User: How does an antibody hold a surface where exposed aromatic rings sit among flexible, charged side chains? My target is a CSD domain-containing protein, and my binder is an antibody Fv.

Target sequence: MAPRQVGIVKSFNDEKGFGLITPAGGGADLFVHFRNIQASGFKSLKEGQQVTFVAVQGQKGMQANEVITEE

Starting design: VH: EVKLEESGGGLVQPGGSMKLSCAASGFTFSDYYMNWVRQSPEKGLEWVAEIETKTNSYAIYYAESVKERFTILRDDSKSSVYLQMNSLRAEDTGIYYCSRLPEPSDPDTQYGLDVWGAGTTVTVSS VL: DIQMTQSPTSLSASVGETVTITCRTSENVGESLTWYQQKQGKSPQVLVYNADDLADGVPSRFSGSGSGTQYSLKINSLQPEDFGTYYCQHLYSDVPTFGGGTKLEIK

Predicted structure:
Amino acid sequence: MAPRQVGIVKSFNDEKGFGLITPAGGGADLFVHFRNIQASGFKSLKEGQQVTFVAVQGQKGMQANEVITEE
Amino acid sequence: EVKLEESGGGLVQPGGSMKLSCAASGFTFSDYYMNWVRQSPEKGLEWVAEIETKTNSYAIYYAESVKERFTILRDDSKSSVYLQMNSLRAEDTGIYYCSRLPEPSDPDTQYGLDVWGAGTTVTVSS
Amino acid sequence: DIQMTQSPTSLSASVGETVTITCRTSENVGESLTWYQQKQGKSPQVLVYNADDLADGVPSRFSGSGSGTQYSLKINSLQPEDFGTYYCQHLYSDVPTFGGGTKLEIK
Repeated sequence: MAPRQVGIVKSFNDEKGFGLITPAGGGADLFVHFRNIQASGFKSLKEGQQVTFVAVQGQKGMQANEVITEE
Repeated sequence: EVKLEESGGGLVQPGGSMKLSCAASGFTFSDYYMNWVRQSPEKGLEWVAEIETKTNSYAIYYAESVKERFTILRDDSKSSVYLQMNSLRAEDTGIYYCSRLPEPSDPDTQYGLDVWGAGTTVTVSS
Repeated sequence: DIQMTQSPTSLSASVGETVTITCRTSENVGESLTWYQQKQGKSPQVLVYNADDLADGVPSRFSGSGSGTQYSLKINSLQPEDFGTYYCQHLYSDVPTFGGGTKLEIK
């Protein structure tokens, strides 16, 4: 089980439903798809928003799963 | 050739059980979420269940109408997905399709059920 | 669950006409809406991904548009092979529901 990490939303395209998260502990940015955001209603992120997530190895690079927004 | 082939349908009485199978070939099965979708004249296409990839810990989702009665399973070593159906009801009658959904891994992913099998018919009747 | 309302339920049109089929969603689904075509006796085939991204091999007379809660599939210059049933589906949530379908009959 991969540990939860803290990150900052680098970008998110609301219309397309994907973006990038920069991990606070360093390393490459992670791809985030809206399906992997844990929120009610329209699943979206804002640039600069702090999140927590589980990093996983995807088919074309690192992905952020179980993404939770923090205030 | 990318192909999905369903089997296991037939006639069953209400309250009965049935297991459907879907065999995949021509693509990397483990890269795809697998879905069951059913069709009836009354409701048209109705999504039933999805099982995701190892990357997503094989997460499973069900339509409310089948939750706790149906079980979706996958076996990546056999490139197969299954649907165990219990406590069958007349409203479960229809053609059951297996379909794949690409795991969303980058901005270029075309996100939709792009390959469907020909379907297997399930009839729940007294 | 997100409610998907397609209109019209059925449509008759002549070869060469232009038709528009609509899909209204009860919640914002962004671009996560996919259009399928199903010909009689066949399984569905994808026409348009992500609201407006035409699938490979689909004629350019098909186009999708919309966002939020209102989506359209437009078919320019209808051909005899366009006869069949069209479905929208959202892929926004864990329960990716379909619309009720639009049966297109060519006069």

Advisor: It has to cover the rings while offering partners to the polar groups it removes from water. Here the target presents Phe18, Phe31, His33, Phe34 and Phe42 alongside the positive Lys16, Arg35, Lys43 and Lys60. All structures are modelled, and all binding effects are predicted by scoring those models rather than measured. Numbering is sequential along each chain, not by an antibody scheme, and each variant is compared with the baseline, the best design so far.

User: What happens with heavy-chain N56H and D106F?

Advisor: The variant scores below the baseline. Originally, heavy-chain Asn56 hydrogen-bonds to target Asn65, and heavy-chain Asp106 forms a salt bridge with target Lys60. Phenylalanine cannot replace that charge pairing, but the variant has no reliable model, and either mutation could be responsible.

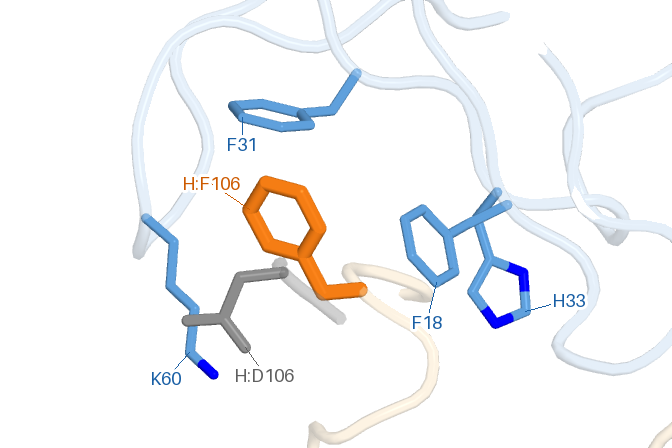
Heavy-chain D106F near target Phe18, Phe31, His33 and Lys60, with the old side chain gray, the new one orange and target residues blue. These views use one predicted model apiece and draw its polar contacts as dashes; the discussion ignores those that don't recur across predictions.

User: And heavy-chain Y111K?

Advisor: It is predicted to bind far worse. Heavy-chain Tyr111 rests against target His33 and hydrogen-bonds to target Arg35. Lysine cannot be placed with confidence, but removing a ring and adding positive charge near arginine plausibly both hurt.

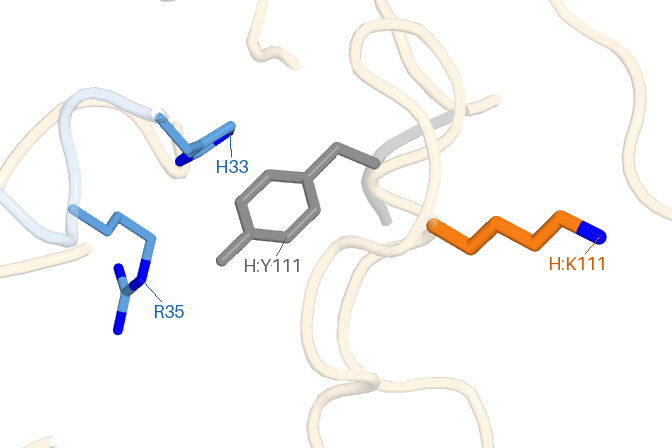
Heavy-chain Y111K beside target His33 and Arg35.

User: What about heavy-chain Y111F?

Advisor: This scores above the starting design and becomes the baseline. Without the hydroxyl, the hydrogen bond goes, but the ring now lies against both target His33 and Arg35. That suggests packing matters more here than the hydrogen bond.

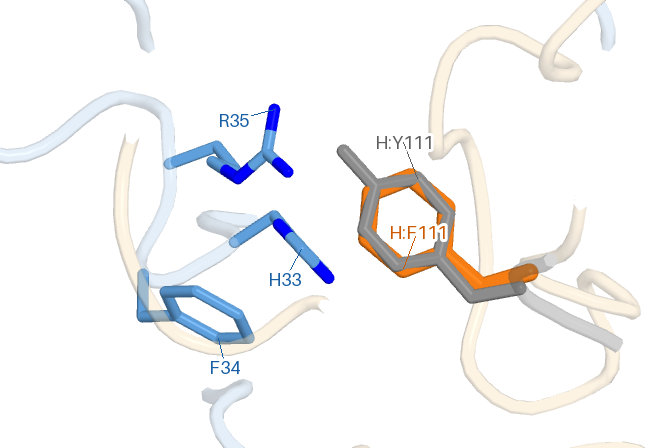
Heavy-chain Y111F with target His33, Phe34 and Arg35.

User: How do heavy-chain T55F and D106L fare with light-chain L91E?

Advisor: They are predicted to destabilize the complex greatly. In the baseline, heavy-chain Thr55 touches target Val56 and makes a backbone hydrogen bond with target Asn65, while light-chain Leu91 makes one with target Arg35. D106L removes the charge that pairs with target Lys60, but no dependable structure shows which change costs most.

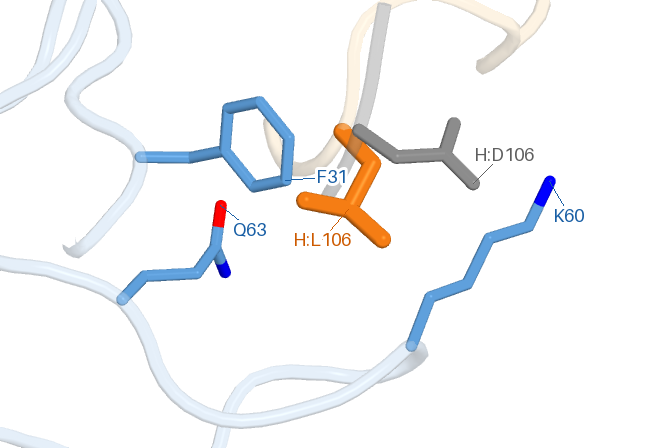
Heavy-chain D106L near target Phe31, Lys60 and Gln63.

User: What about heavy-chain E52K with light-chain V95S?

Advisor: The pair is predicted to bind better, and both join Y111F in the baseline. Heavy-chain Glu52 has a salt bridge with target Arg35; lysine instead hydrogen-bonds to that residue's backbone, despite their like charges. Heavy-chain Tyr33 gains a hydrogen bond to target Asn36, while heavy-chain Asn56 loses its bond to target Asn65. Light-chain position 95 has no consistent target contact either way. These exchanges do not clearly explain the gain.

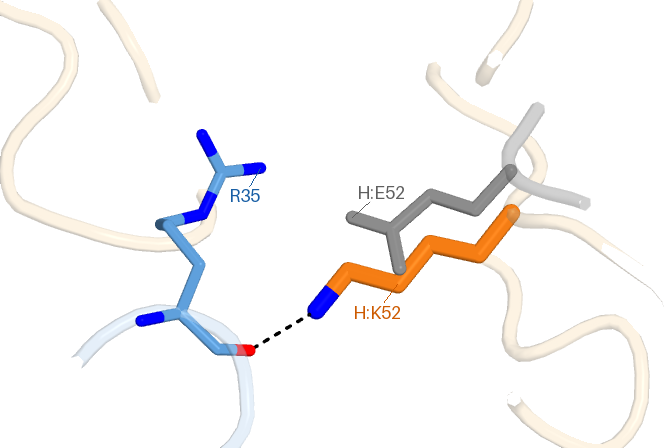
Heavy-chain E52K beside target Arg35.

User: And light-chain D53E?

Advisor: It scores about level with the baseline and is not kept. Glutamate carries the same charge on a longer arm, and neither residue holds a lasting contact with the target here.

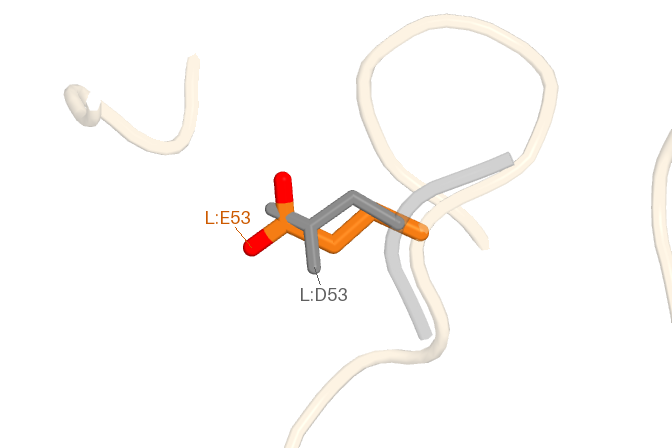
Light-chain D53E, with no target residue near enough to draw.

User: What do heavy-chain K52Q, S105T and F111D do together?

Advisor: They score far below the baseline, where heavy-chain Lys52 bonds to the backbone of target Arg35 and heavy-chain Ser105 touches target Lys60. Aspartate probably cannot reproduce the ring's packing against target His33 and Arg35, but the new arrangement is uncertain and F111D is not isolated.

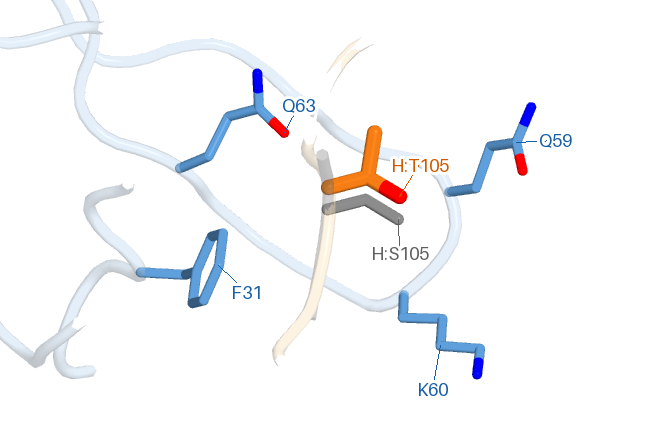
Heavy-chain S105T near target Phe31, Gln59, Lys60 and Gln63.

User: And heavy-chain S105V and F111D with light-chain G30S?

Advisor: Predicted binding is again far worse, with no trustworthy geometry. The baseline's light-chain Gly30 only grazes target Glu15, and S105V removes a hydroxyl near target Lys60. The recurrence of F111D makes the lost ring a suspect without clearing the other mutations.

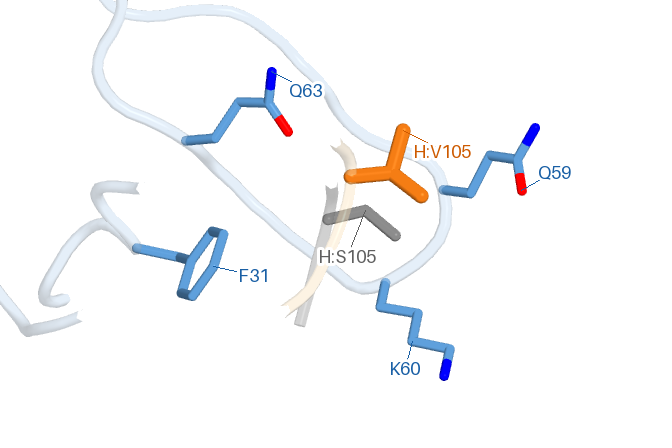
Heavy-chain S105V near target Phe31, Gln59, Lys60 and Gln63.

User: What does light-chain D94I do?

Advisor: This single mutation is predicted to destabilize the complex severely. Light-chain Asp94 forms salt bridges with target Arg35 and Lys43. Isoleucine's placement is unresolved, but it can pair with neither, so the negative charge appears important.

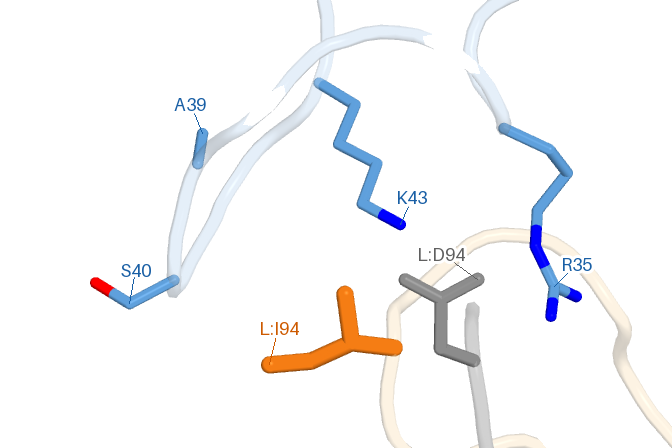
Light-chain D94I with target Arg35, Ala39, Ser40 and Lys43.

User: How about heavy-chain F111L?

Advisor: Leucine scores below phenylalanine. It keeps contact with target His33 but loses target Arg35, which heavy-chain Pro104 now touches. Hydrophobicity alone seems insufficient: a broad, flat ring probably spans the histidine and arginine better.

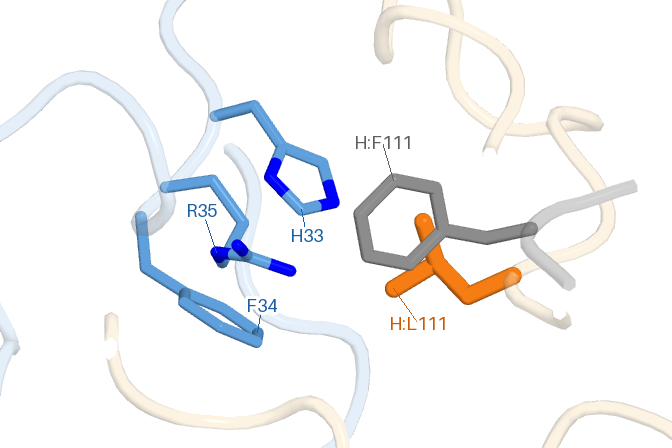
Heavy-chain F111L with target His33, Phe34 and Arg35.

User: What about heavy-chain D31Q with light-chain L91I and Y92L?

Advisor: The variant is predicted to bind far worse. Heavy-chain position 31 still meets target Gln59, and light-chain position 92 still meets target Phe34. However, light-chain Ile91 only brushes target Phe34 and Arg35, and light-chain positions 91 and 93 lose their backbone hydrogen bonds to that arginine. The side-chain changes may shift the loop's backbone.

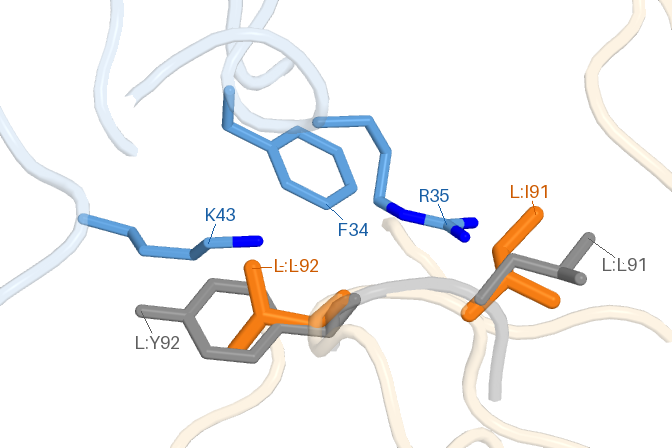
Light-chain Y92L and L91I near target Phe34, Arg35 and Lys43.

User: And heavy-chain K52Q with light-chain G30S and E31Y?

Advisor: That combination scores far below the baseline. Light-chain Tyr31 still touches target Glu15 but lacks glutamate's backbone hydrogen bond to it and salt bridge to target Lys16. Heavy-chain Gln52 hardly reaches target Arg35, and heavy-chain hydrogen bonds to target Asn36, Gln63 and Asn65 disappear. Light-chain Ser30 gains a bond to the backbone of target Asp14, and light-chain Asn28 meets target Phe42, apparently too little compensation.

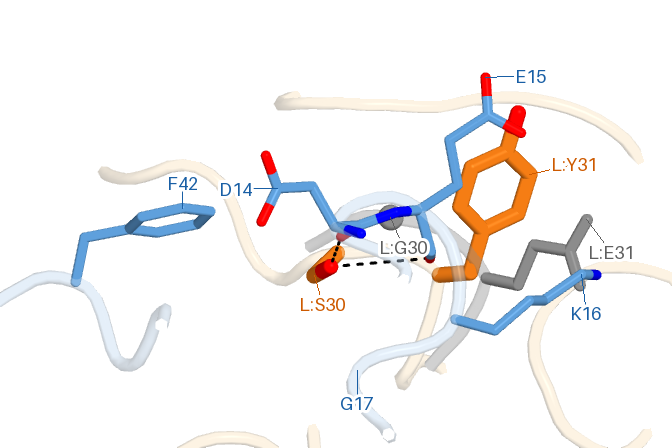
Light-chain E31Y and G30S near target Asp14, Glu15, Lys16 and Phe42.

User: How does heavy-chain P104V fare with light-chain Y92M?

Advisor: Together they are predicted to destabilize the complex. Valine keeps proline's contact with target His33 and adds Phe31; methionine keeps tyrosine's contact with target Phe34 and adds Phe42. Yet light-chain Leu91 and Ser93 lose their backbone hydrogen bonds to target Arg35, and heavy-chain Asp31 leaves target Gln59. Extra nonpolar contact seemingly does not repay those losses.

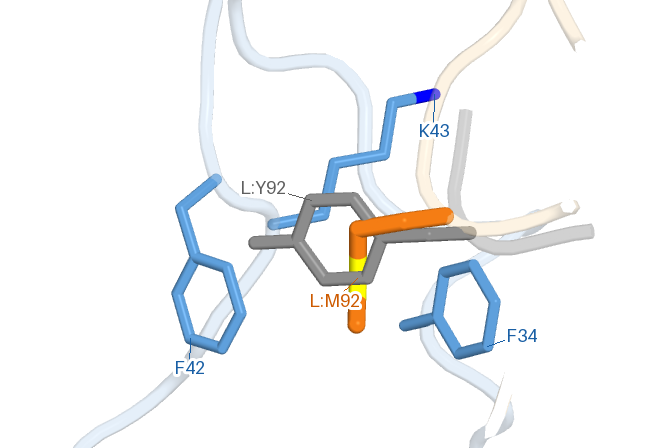
Light-chain Y92M with target Phe34, Phe42 and Lys43.

User: And heavy-chain S105M?

Advisor: It scores below the baseline. Serine sits against target Lys60, whereas the longer methionine lies against target Gln63. Heavy-chain Asp31 also loses target Gln59, and light-chain Ser93 loses its bond to target Arg35, suggesting that bulk here disturbs the wider fit.

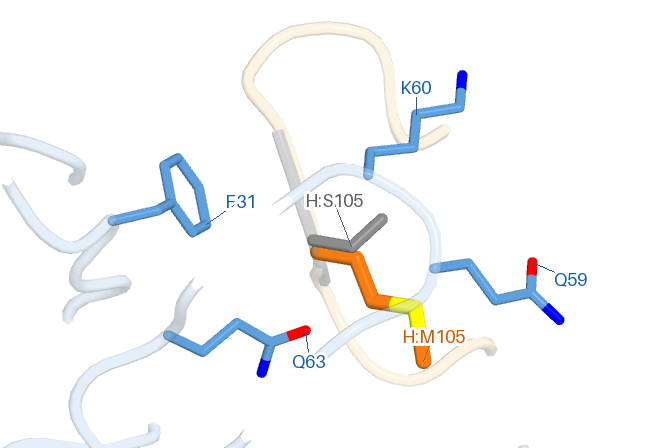
Heavy-chain S105M near target Phe31, Gln59, Lys60 and Gln63.

User: What about heavy-chain G112Y with light-chain V29I and D53E?

Advisor: These are predicted to stabilize the complex, and all enter the baseline. Light-chain Glu53 now forms a salt bridge with target Lys16, while the other mutated positions make no persistent target contact before or after. Heavy-chain Phe111 gains packing with target Phe34, and light-chain Asn28 with target Phe42, although heavy-chain Tyr33, Lys52 and Thr55 lose hydrogen bonds. Since D53E alone makes little difference, its companions may help by reshaping the loops, but their separate roles are unknown.

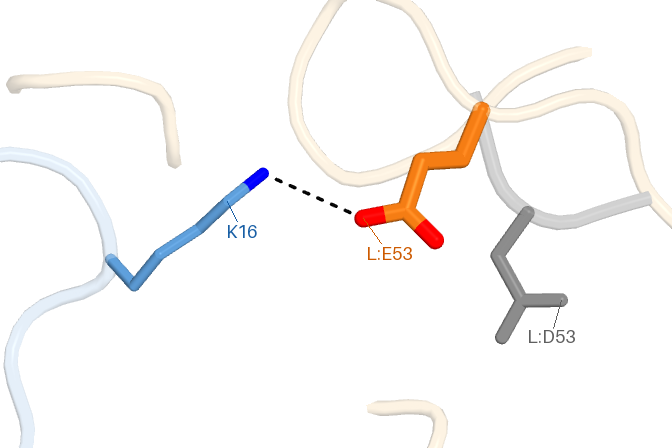
Light-chain D53E beside target Lys16.

User: And heavy-chain E50S and L101P with light-chain Y92F?

Advisor: This variant scores far below the new baseline. E50S removes a salt-bridge partner of target Arg35, and L101P constrains the backbone at a position that skims the same arginine. Light-chain Tyr92 lies against target Phe34, Phe42 and Lys43 and bonds to the lysine's backbone; phenylalanine retains the ring but has no hydroxyl. Without a reliable model, the cause stays open.

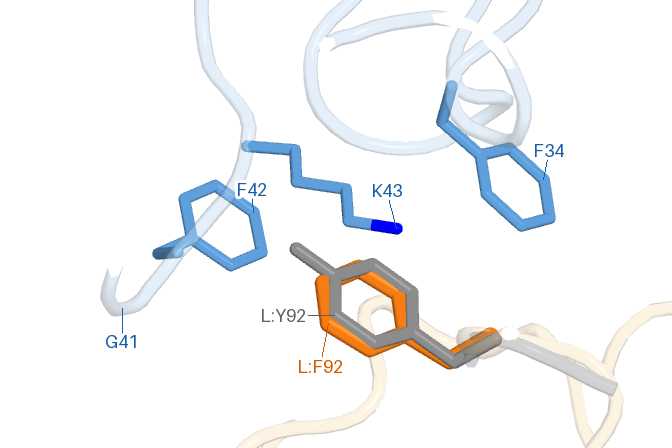
Light-chain Y92F, laid onto the earlier design's pose, near target Phe34, Gly41, Phe42 and Lys43.

User: What do heavy-chain K52Q and S105T do as a pair?

Advisor: They are predicted to bind far worse. Glutamine removes a like charge near target Arg35 but makes only glancing contact with it. Threonine keeps serine's contact with target Gln59 and loses Lys60. These modest changes do not readily explain so large a drop, which occurs even with heavy-chain Phe111 intact.

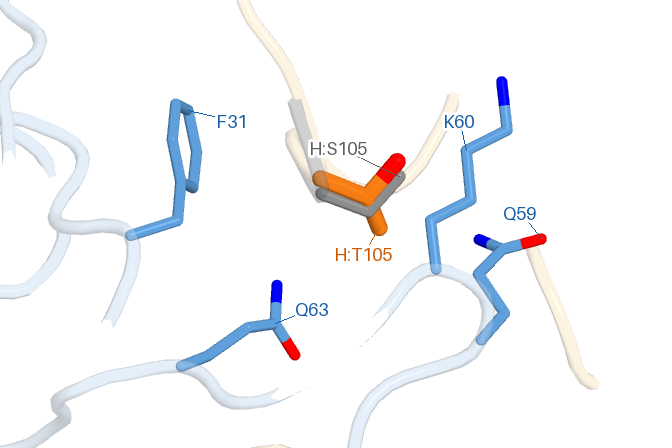
Heavy-chain S105T with target Phe31, Gln59, Lys60 and Gln63.

User: How about heavy-chain E103P and P107K with light-chain E31D?

Advisor: The variant scores far below the baseline. Heavy-chain Glu103 lightly touches target Gln59 and Gln63, while heavy-chain Pro107 sits against target Phe18 and Phe31, a patch that probably suits lysine poorly. Shortening light-chain Glu31 could also strain its salt bridge with target Lys16. These remain guesses because the new geometry is uncertain.

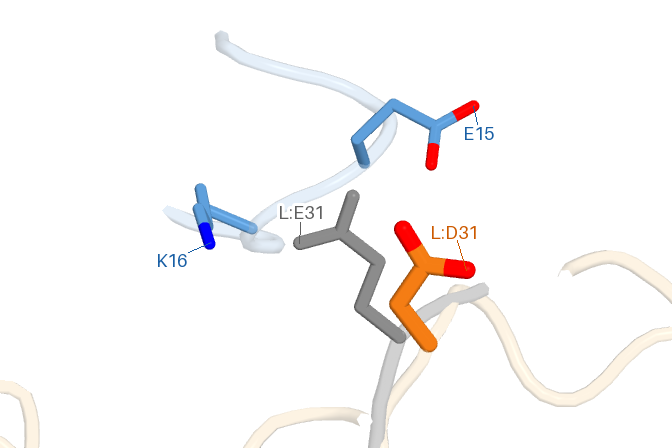
Light-chain E31D, laid onto the earlier design's pose, beside target Glu15 and Lys16.

User: Which design comes out best overall?

Advisor: The one carrying heavy-chain E52K, Y111F and G112Y with light-chain V29I, D53E and V95S. It is predicted to bind far better than the start, with moderate confidence in its modelled interface.

Final design: VH: EVKLEESGGGLVQPGGSMKLSCAASGFTFSDYYMNWVRQSPEKGLEWVAEIKTKTNSYAIYYAESVKERFTILRDDSKSSVYLQMNSLRAEDTGIYYCSRLPEPSDPDTQFYLDVWGAGTTVTVSS VL: DIQMTQSPTSLSASVGETVTITCRTSENIGESLTWYQQKQGKSPQVLVYNADELADGVPSRFSGSGSGTQYSLKINSLQPEDFGTYYCQHLYSDSPTFGGGTKLEIK

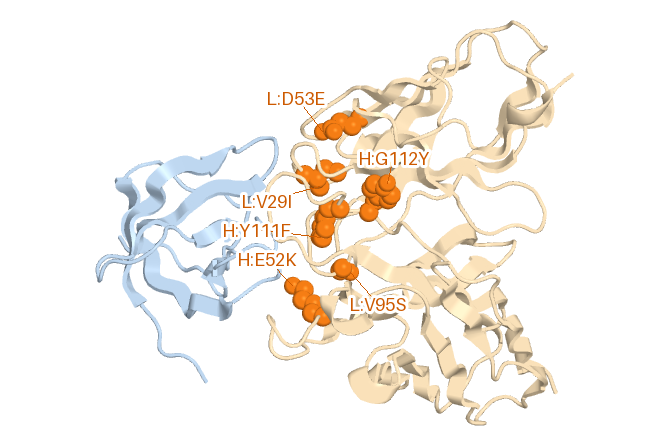
The whole final complex, with the target pale blue, the binder pale orange and side chains that differ from the start as orange spheres.

User: So what does this target want from a binder?

Advisor: The predictions favor surrounding target Arg35 with acidic side chains at heavy-chain 50 and light-chain 94, backbone hydrogen bonds from light-chain 91 and 93, and phenylalanine at heavy-chain 111, which also covers target His33 and Phe34. Single mutations support light-chain Asp94 and heavy-chain Phe111 most directly, and favor small serine over methionine at heavy-chain 105.

The favored design also covers the target's other rings with heavy-chain Pro107 and light-chain Tyr92, pairs heavy-chain Asp106 with target Lys60, and offers light-chain Glu31 and Glu53 to target Lys16. Support for these comes from contacts and combined mutations, so it is less certain. The same holds for heavy-chain Lys52, though every variant with glutamine there scores far below its baseline.

The predictions argue against charge at heavy-chain 111, replacing salt-bridging acids with hydrophobic residues, and adding nonpolar contact at the expense of the backbone hydrogen bonds to target Arg35.